# Shaping an antibody Fv against immunity protein Imm1

An arginine carried on a helix stands out in the site studied here on the bacterial immunity protein Imm1. Most of the remaining site consists of loops that mix acidic and nonpolar side chains. All structures and binding effects described below are computed predictions, not measurements.

Target sequence: MCALINGELGWLMYLREPGDAGMSSRNPDYAGPEAATIDYLLENGQRDEYPASWALPVATLQRAIDAFRADGLPPAFVLWHRDD

Starting Fv, heavy and light variable domains: VH: DVQLQESGPSLVKPSQTLSLTCSVTGDSMTSRYWSWIRKFPGNRLEYMGFVDNEGDNNYNPSLKSRISITRDTSKNQYYLDLNSVTTEDTATYYCANFSLKYWGQGTLVTVSA VL: DIVLTQSPATLSVTPGNSVSLSCRASQSLGAYTHWYQQKSHESPRLLIKYTDELESGIPSRFSGSGSGTDFTLSINSVETEDFGMYFCQQLFNNLLTFGGGTKLEIK

Numbering is sequential along each chain. Binder residues are labelled heavy or light, and all others belong to the target. At the start, the heavy chain lies against the loop from Pro28 to Glu34, the light chain meets Arg63, Ala76 and Phe77, and both reach Leu79. Each candidate is built from, and compared with, the best design so far.

## Heavy Ser99 to Ala, light Asn94 to Leu

The predicted effect of this pair is strongly negative, and no reliable binding pose emerges. Heavy Ser99 hydrogen-bonds to Asp29, while light Asn94 rests on Leu79 and bonds to the Trp80 backbone. Neither replacement has a polar side chain, so either could be responsible.

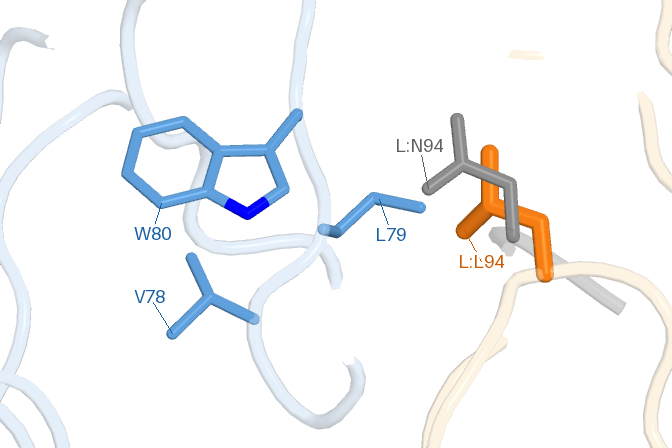
Light Asn94 to Leu, overlaid on the earlier pose near Leu79 and Trp80, with the old side chain gray, the new one orange and target residues blue. Dashes in these pictures mark polar contacts in a single prediction; the description keeps to bonds found in a majority of the models.

## Heavy Tyr33 to Gly, light Phe92 to Leu

These mutations have a large negative predicted effect, leaving the complex uncertain. The ring of heavy Tyr33 covers Pro28 and Leu79, and light Phe92 sits against Ala76. Removing one ring and shrinking the other plausibly sacrifices too much nonpolar contact.

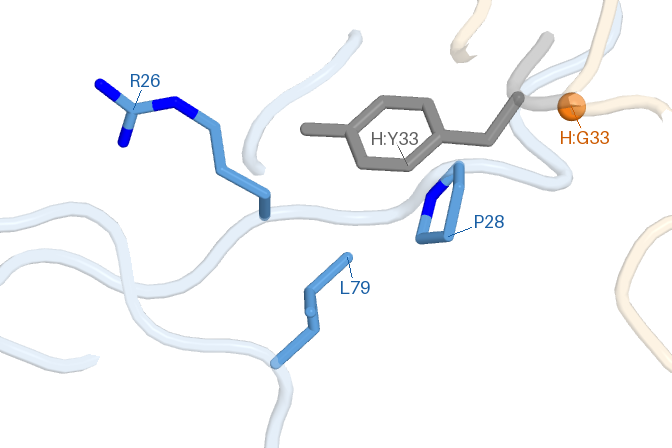
Heavy Tyr33 to Gly beside Arg26, Pro28 and Leu79.

## Light Leu29 to Ile, Phe92 to Tyr and Asn94 to Asp

Together, the three have a sharply negative predicted effect, with no dependable pose. Light Leu29 only grazes Ala76, and tyrosine preserves the ring at light 92. Suspicion falls on light Asp94, which would place a charge beside Leu79 and cannot donate a side-chain hydrogen bond as asparagine can.

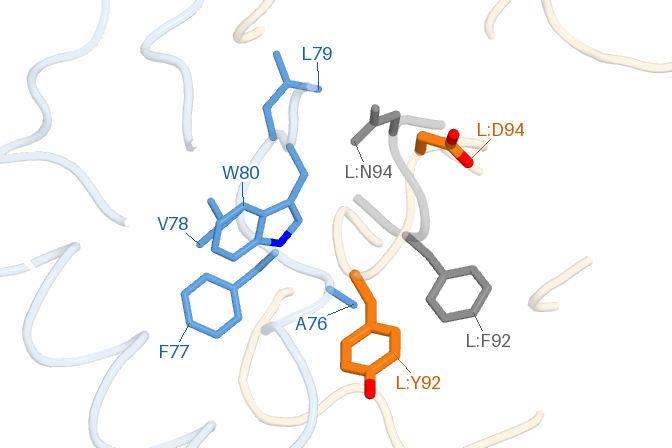
Light Asn94 to Asp and Phe92 to Tyr, overlaid on the earlier pose near Ala76, Leu79 and Trp80.

## Heavy Ser31 to Arg, light Leu29 to Tyr

Here the predicted effect is positive, and both mutations are carried forward. Each original residue makes only glancing contact. Heavy Arg31 now lies against target Ala31 and hydrogen-bonds to its backbone, while light Tyr29 settles on Ala76. The longer side chains appear to close gaps, though their contributions cannot be separated.

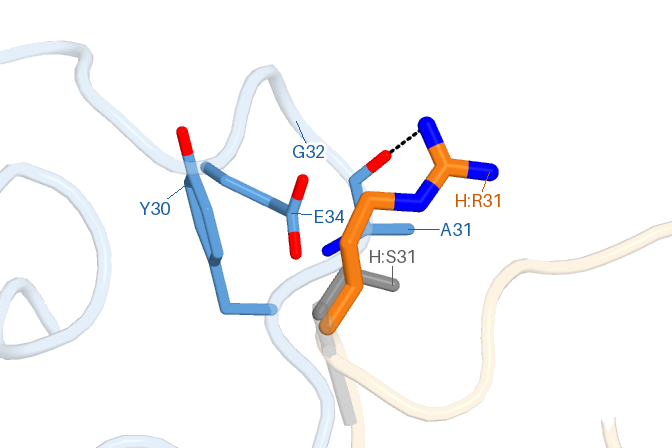
Heavy Ser31 to Arg beside target Tyr30, Ala31, Gly32 and Glu34.

## Heavy Phe98 to Val, light Tyr29 to Asn

This candidate has a negative predicted effect. Heavy Val98 keeps Pro28 but no longer reaches Leu79, and light Asn29 scarcely meets Ala76. Heavy Arg32 and Tyr33 lose hydrogen bonds to the backbone of Asp29 and Pro28, respectively, and the latter also loses its packing on Pro28. New contacts with Arg26, Gly32 and His81 apparently do not compensate.

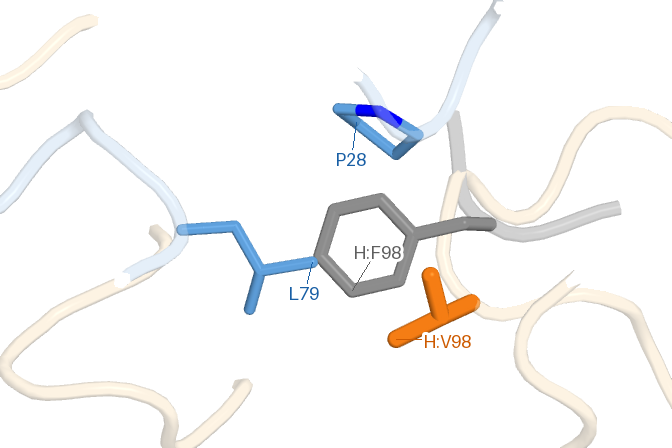
Heavy Phe98 to Val beside Pro28 and Leu79.

## Heavy Arg32 to Lys, light Asn94 to Pro

For this pair the predicted effect is strongly negative, and the Fv cannot be placed with confidence. Lysine keeps the charge of heavy Arg32 but may not reproduce its bond to the Asp29 backbone. Proline at light 94 removes the amide side chain near Trp80 and constrains the loop.

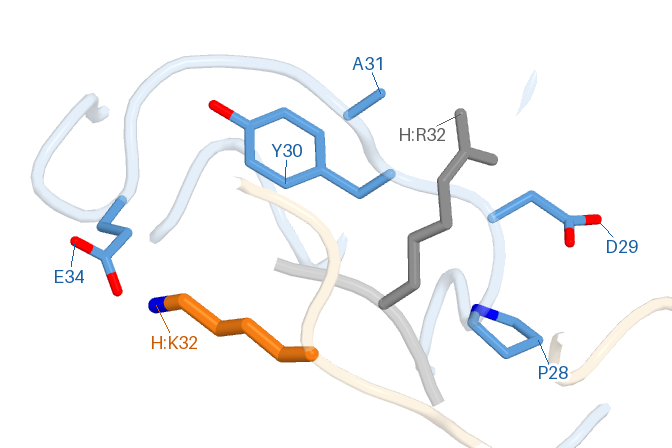
Heavy Arg32 to Lys, overlaid on the earlier pose near Pro28, Asp29 and Glu34.

## Heavy Phe98 to Leu, light Tyr29 to Ser and Phe92 to Tyr

A positive predicted effect makes this triple mutant the best design so far. Heavy Leu98 retains Pro28 without Leu79, light Ser29 merely brushes Phe77, and light Tyr92 stays on Ala76. The pose shifts: heavy Arg31 moves onto target Gly32, forming a bond between backbones, and heavy Arg32 takes over the packing on target Ala31.

The hydrogen bonds lost in the heavy Val98 candidate disappear here too, so those losses alone cannot account for its decline. The new pose may fit better overall, but the contacts single out no one mutation.

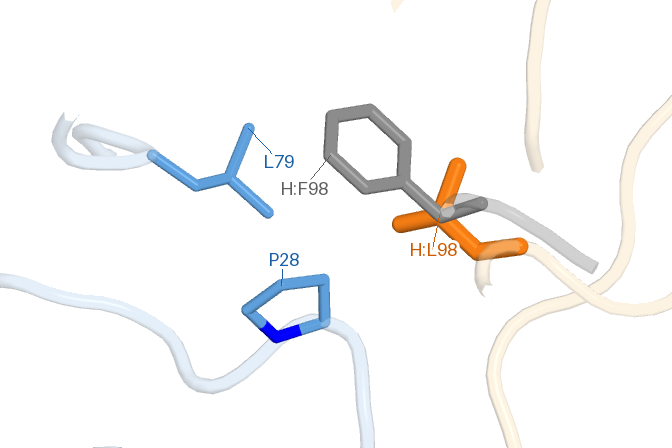
Heavy Phe98 to Leu beside Pro28 and Leu79.

## Heavy Arg31 to Ser, light Gly30 to Phe and Ala31 to Val

The combined predicted effect is negative by a wide margin. Heavy Ser31 holds target Gly32 but gives up the bond to target Ala31. Light Phe30 reaches Ala67 and Ala70, yet the backbone hydrogen bond that glycine made to Arg63 is gone. Light Val31 only skims Phe77, and light Tyr32 trades Thr60 for Phe77. Added bulk may keep this loop from approaching the helix properly.

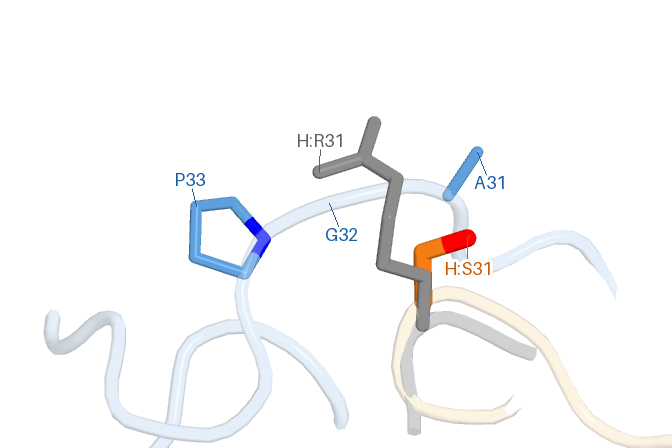
Heavy Arg31 to Ser beside target Ala31, Gly32 and Pro33.

## Light Tyr92 to Gly and Asn94 to Asp

Changing both residues gives a strongly negative predicted effect and no trustworthy pose. Glycine removes the ring covering Ala76, while aspartate again replaces the amide beside Leu79 and Trp80. Since light Tyr92 is tolerated, aspartate becomes a likelier cause of the earlier loss involving both, although it is never tested alone.

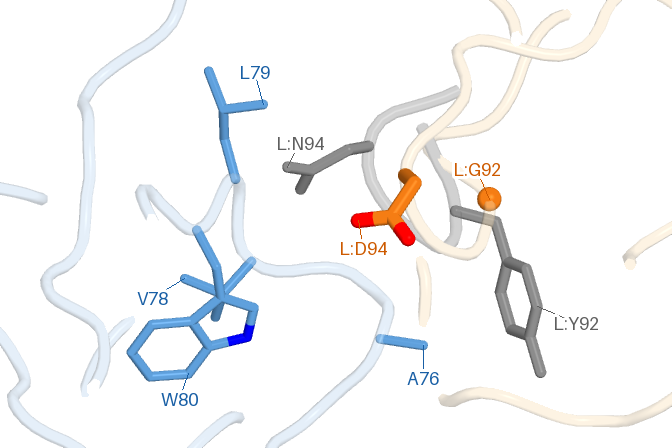
Light Asn94 to Asp and Tyr92 to Gly, overlaid on the earlier pose near Ala76, Leu79 and Trp80.

## Heavy Arg31 to Asn, light Ala31 to Gly

The predicted effect is positive, and the pair is retained. Heavy Asn31 loses the bond to target Ala31 but preserves both the packing and the backbone bond with target Gly32. Light Ala31 hardly touches Arg63, whereas glycine hydrogen-bonds to it through the backbone. Removing a methyl group may let the loop draw closer to the arginine. Heavy Asp56 also gains a bond to His81.

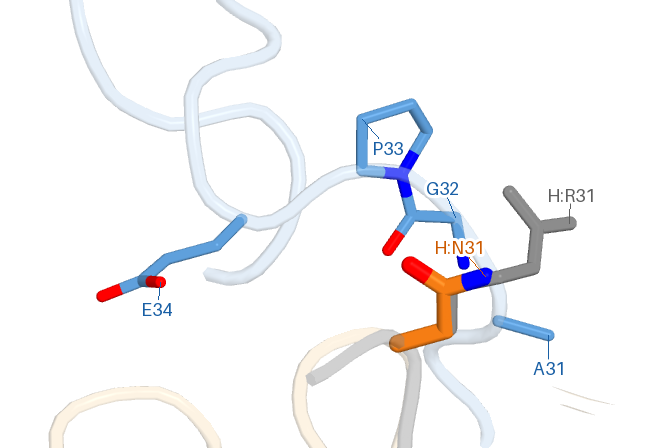
Heavy Arg31 to Asn beside target Ala31, Gly32 and Glu34.

## Light Leu91 to Phe and Asn94 to Gly

These substitutions carry a large negative predicted effect, and the binding arrangement is unresolved. Both original residues lie against Leu79. Phenylalanine could crowd that leucine, while glycine leaves no side chain to cover it or reach the Trp80 backbone.

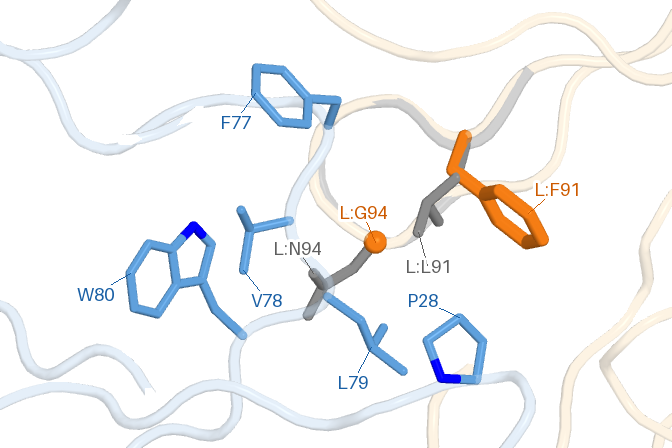
Light Leu91 to Phe and Asn94 to Gly, overlaid on the earlier pose near Phe77, Leu79 and Trp80.

## Heavy Asn31 to Arg, light Gly31 to Ser

Strongly negative is the predicted effect of this combination. Heavy Arg31 recovers its bond to target Ala31, and heavy Thr30 gains contact with Glu34, but light Ser31 loses the backbone bond to Arg63. Because heavy Arg31 features in earlier improvements, the light-chain change is the more plausible cause.

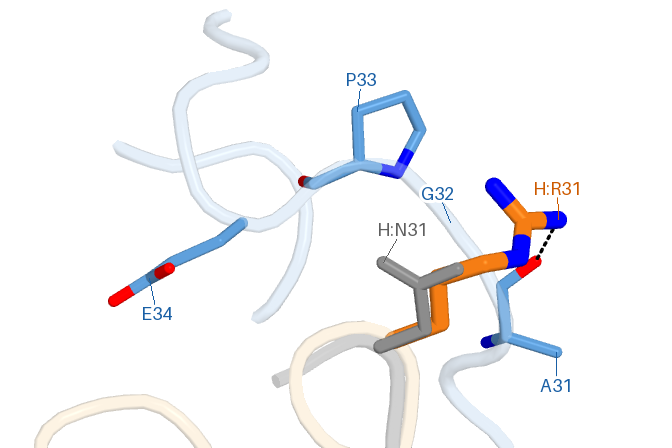
Heavy Asn31 to Arg beside target Ala31, Gly32 and Glu34.

## Light Gly30 to Pro and Asn93 to Asp

In this case the predicted effect is negative. Light Asp93 keeps the bond between its backbone and that of Ala76. Light Pro30 gains packing on Phe77, but neither it nor light Gly31 now bonds to Arg63. Proline's rigid ring probably reshapes the loop, at a cost the new contact does not repay.

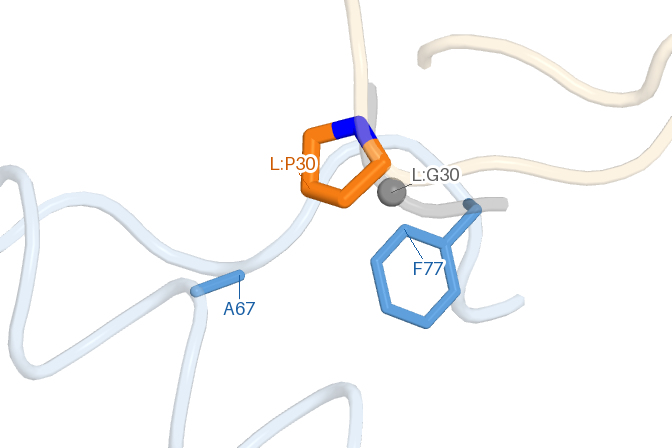
Light Gly30 to Pro beside Ala67 and Phe77.

## Heavy Ser99 to Arg, light Gly31 to Leu

The two mutations yield a steeply negative predicted effect, without a convincing pose. Arginine could in principle pair with Asp29, but may be too long for the space where heavy Ser99 bonds to it. Leucine meanwhile adds bulk where the light backbone meets Arg63.

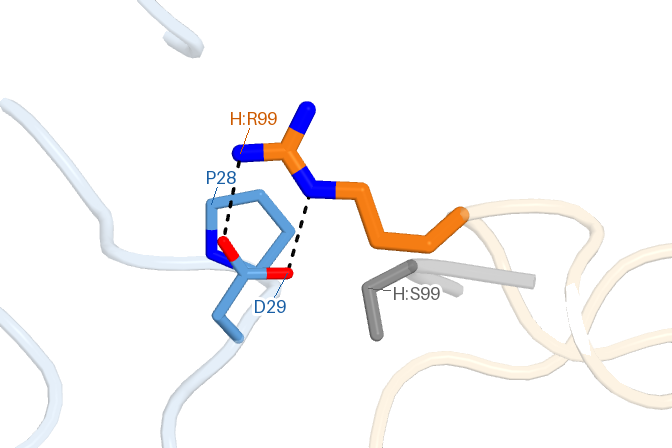
Heavy Ser99 to Arg beside Pro28 and Asp29.

## Heavy Tyr33 to Pro, light Tyr32 to Ala

Replacing these tyrosines has a strongly negative predicted effect. Heavy Tyr33 spans Arg26, Pro28 and Leu79, whereas proline just grazes Pro28 and target Tyr30. Light Ala32 loses the hydrogen bond to Thr60 and the packing on Thr60 and Arg63, and light Gly31 also lets go of Arg63. The broad rings appear to support both halves of the interface.

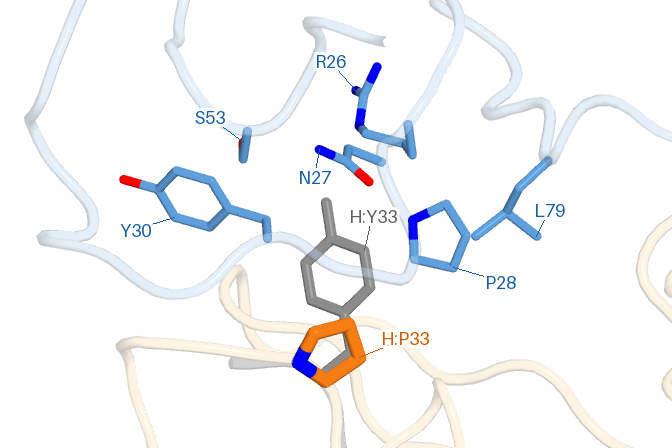
Heavy Tyr33 to Pro beside Arg26, Pro28, target Tyr30 and Leu79.

## Heavy Thr30 to Ala, Asp52 to Glu and Leu98 to Gln

This set has a large negative predicted effect, and no pose is well supported. Heavy Thr30 and Asp52 are marginal contacts, near Glu34 and His81 respectively. Heavy Gln98 would put a polar amide where leucine covers Pro28, a plausible but unisolated cause.

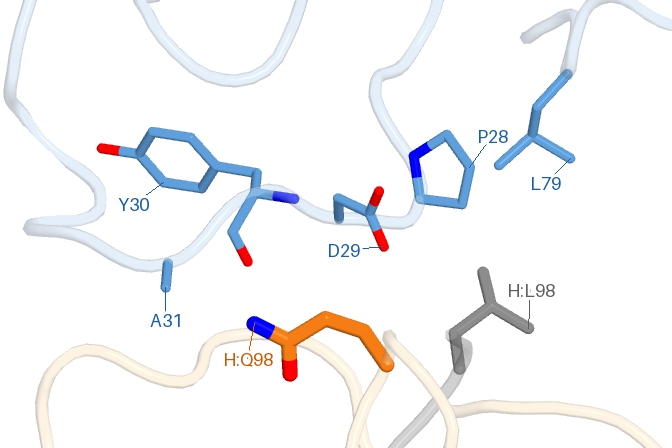
Heavy Leu98 to Gln, overlaid on the earlier pose near Pro28, Asp29 and Leu79.

## What Imm1 asks of a binder

The best design overall carries heavy Ser31 to Asn and Phe98 to Leu, with light Leu29 to Ser, Ala31 to Gly and Phe92 to Tyr. Its predicted binding is far better than that of the starting Fv, and its interface is modelled with confidence.

Final sequence: VH: DVQLQESGPSLVKPSQTLSLTCSVTGDSMTNRYWSWIRKFPGNRLEYMGFVDNEGDNNYNPSLKSRISITRDTSKNQYYLDLNSVTTEDTATYYCANLSLKYWGQGTLVTVSA VL: DIVLTQSPATLSVTPGNSVSLSCRASQSSGGYTHWYQQKSHESPRLLIKYTDELESGIPSRFSGSGSGTDFTLSINSVETEDFGMYFCQQLYNNLLTFGGGTKLEIK

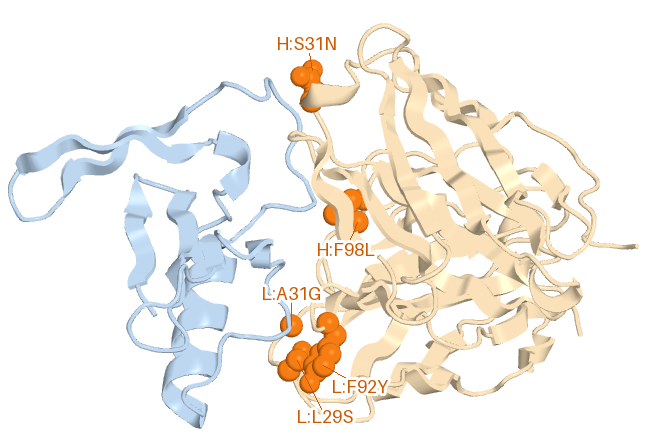
The final complex, with the target pale blue, the binder pale orange and side chains differing from the start as orange spheres.

Because every candidate combines mutations, preferences at individual positions remain inferences. Around Pro28 and Leu79, the predictions favor nonpolar cover from heavy Tyr33, Phe50 and Leu98 and light Leu91. They favor a ring at light 92 over Ala76, and neutral hydrogen-bonding partners for Asp29 in heavy Ser99 and light Tyr50. Heavy Asn31 suffices against target Gly32, while heavy Asp56 engages His81.

At Arg63, the predictions favor glycines at light 30 and 31, whose backbones bond to the arginine, with light Tyr32 alongside. Light Asn94 is best preserved, since every candidate replacing it loses a reliable pose. The modelled results argue against adding bulk or rigidity to the glycine pair, stripping away the tyrosine rings, replacing heavy Ser99, or making heavy 98 polar.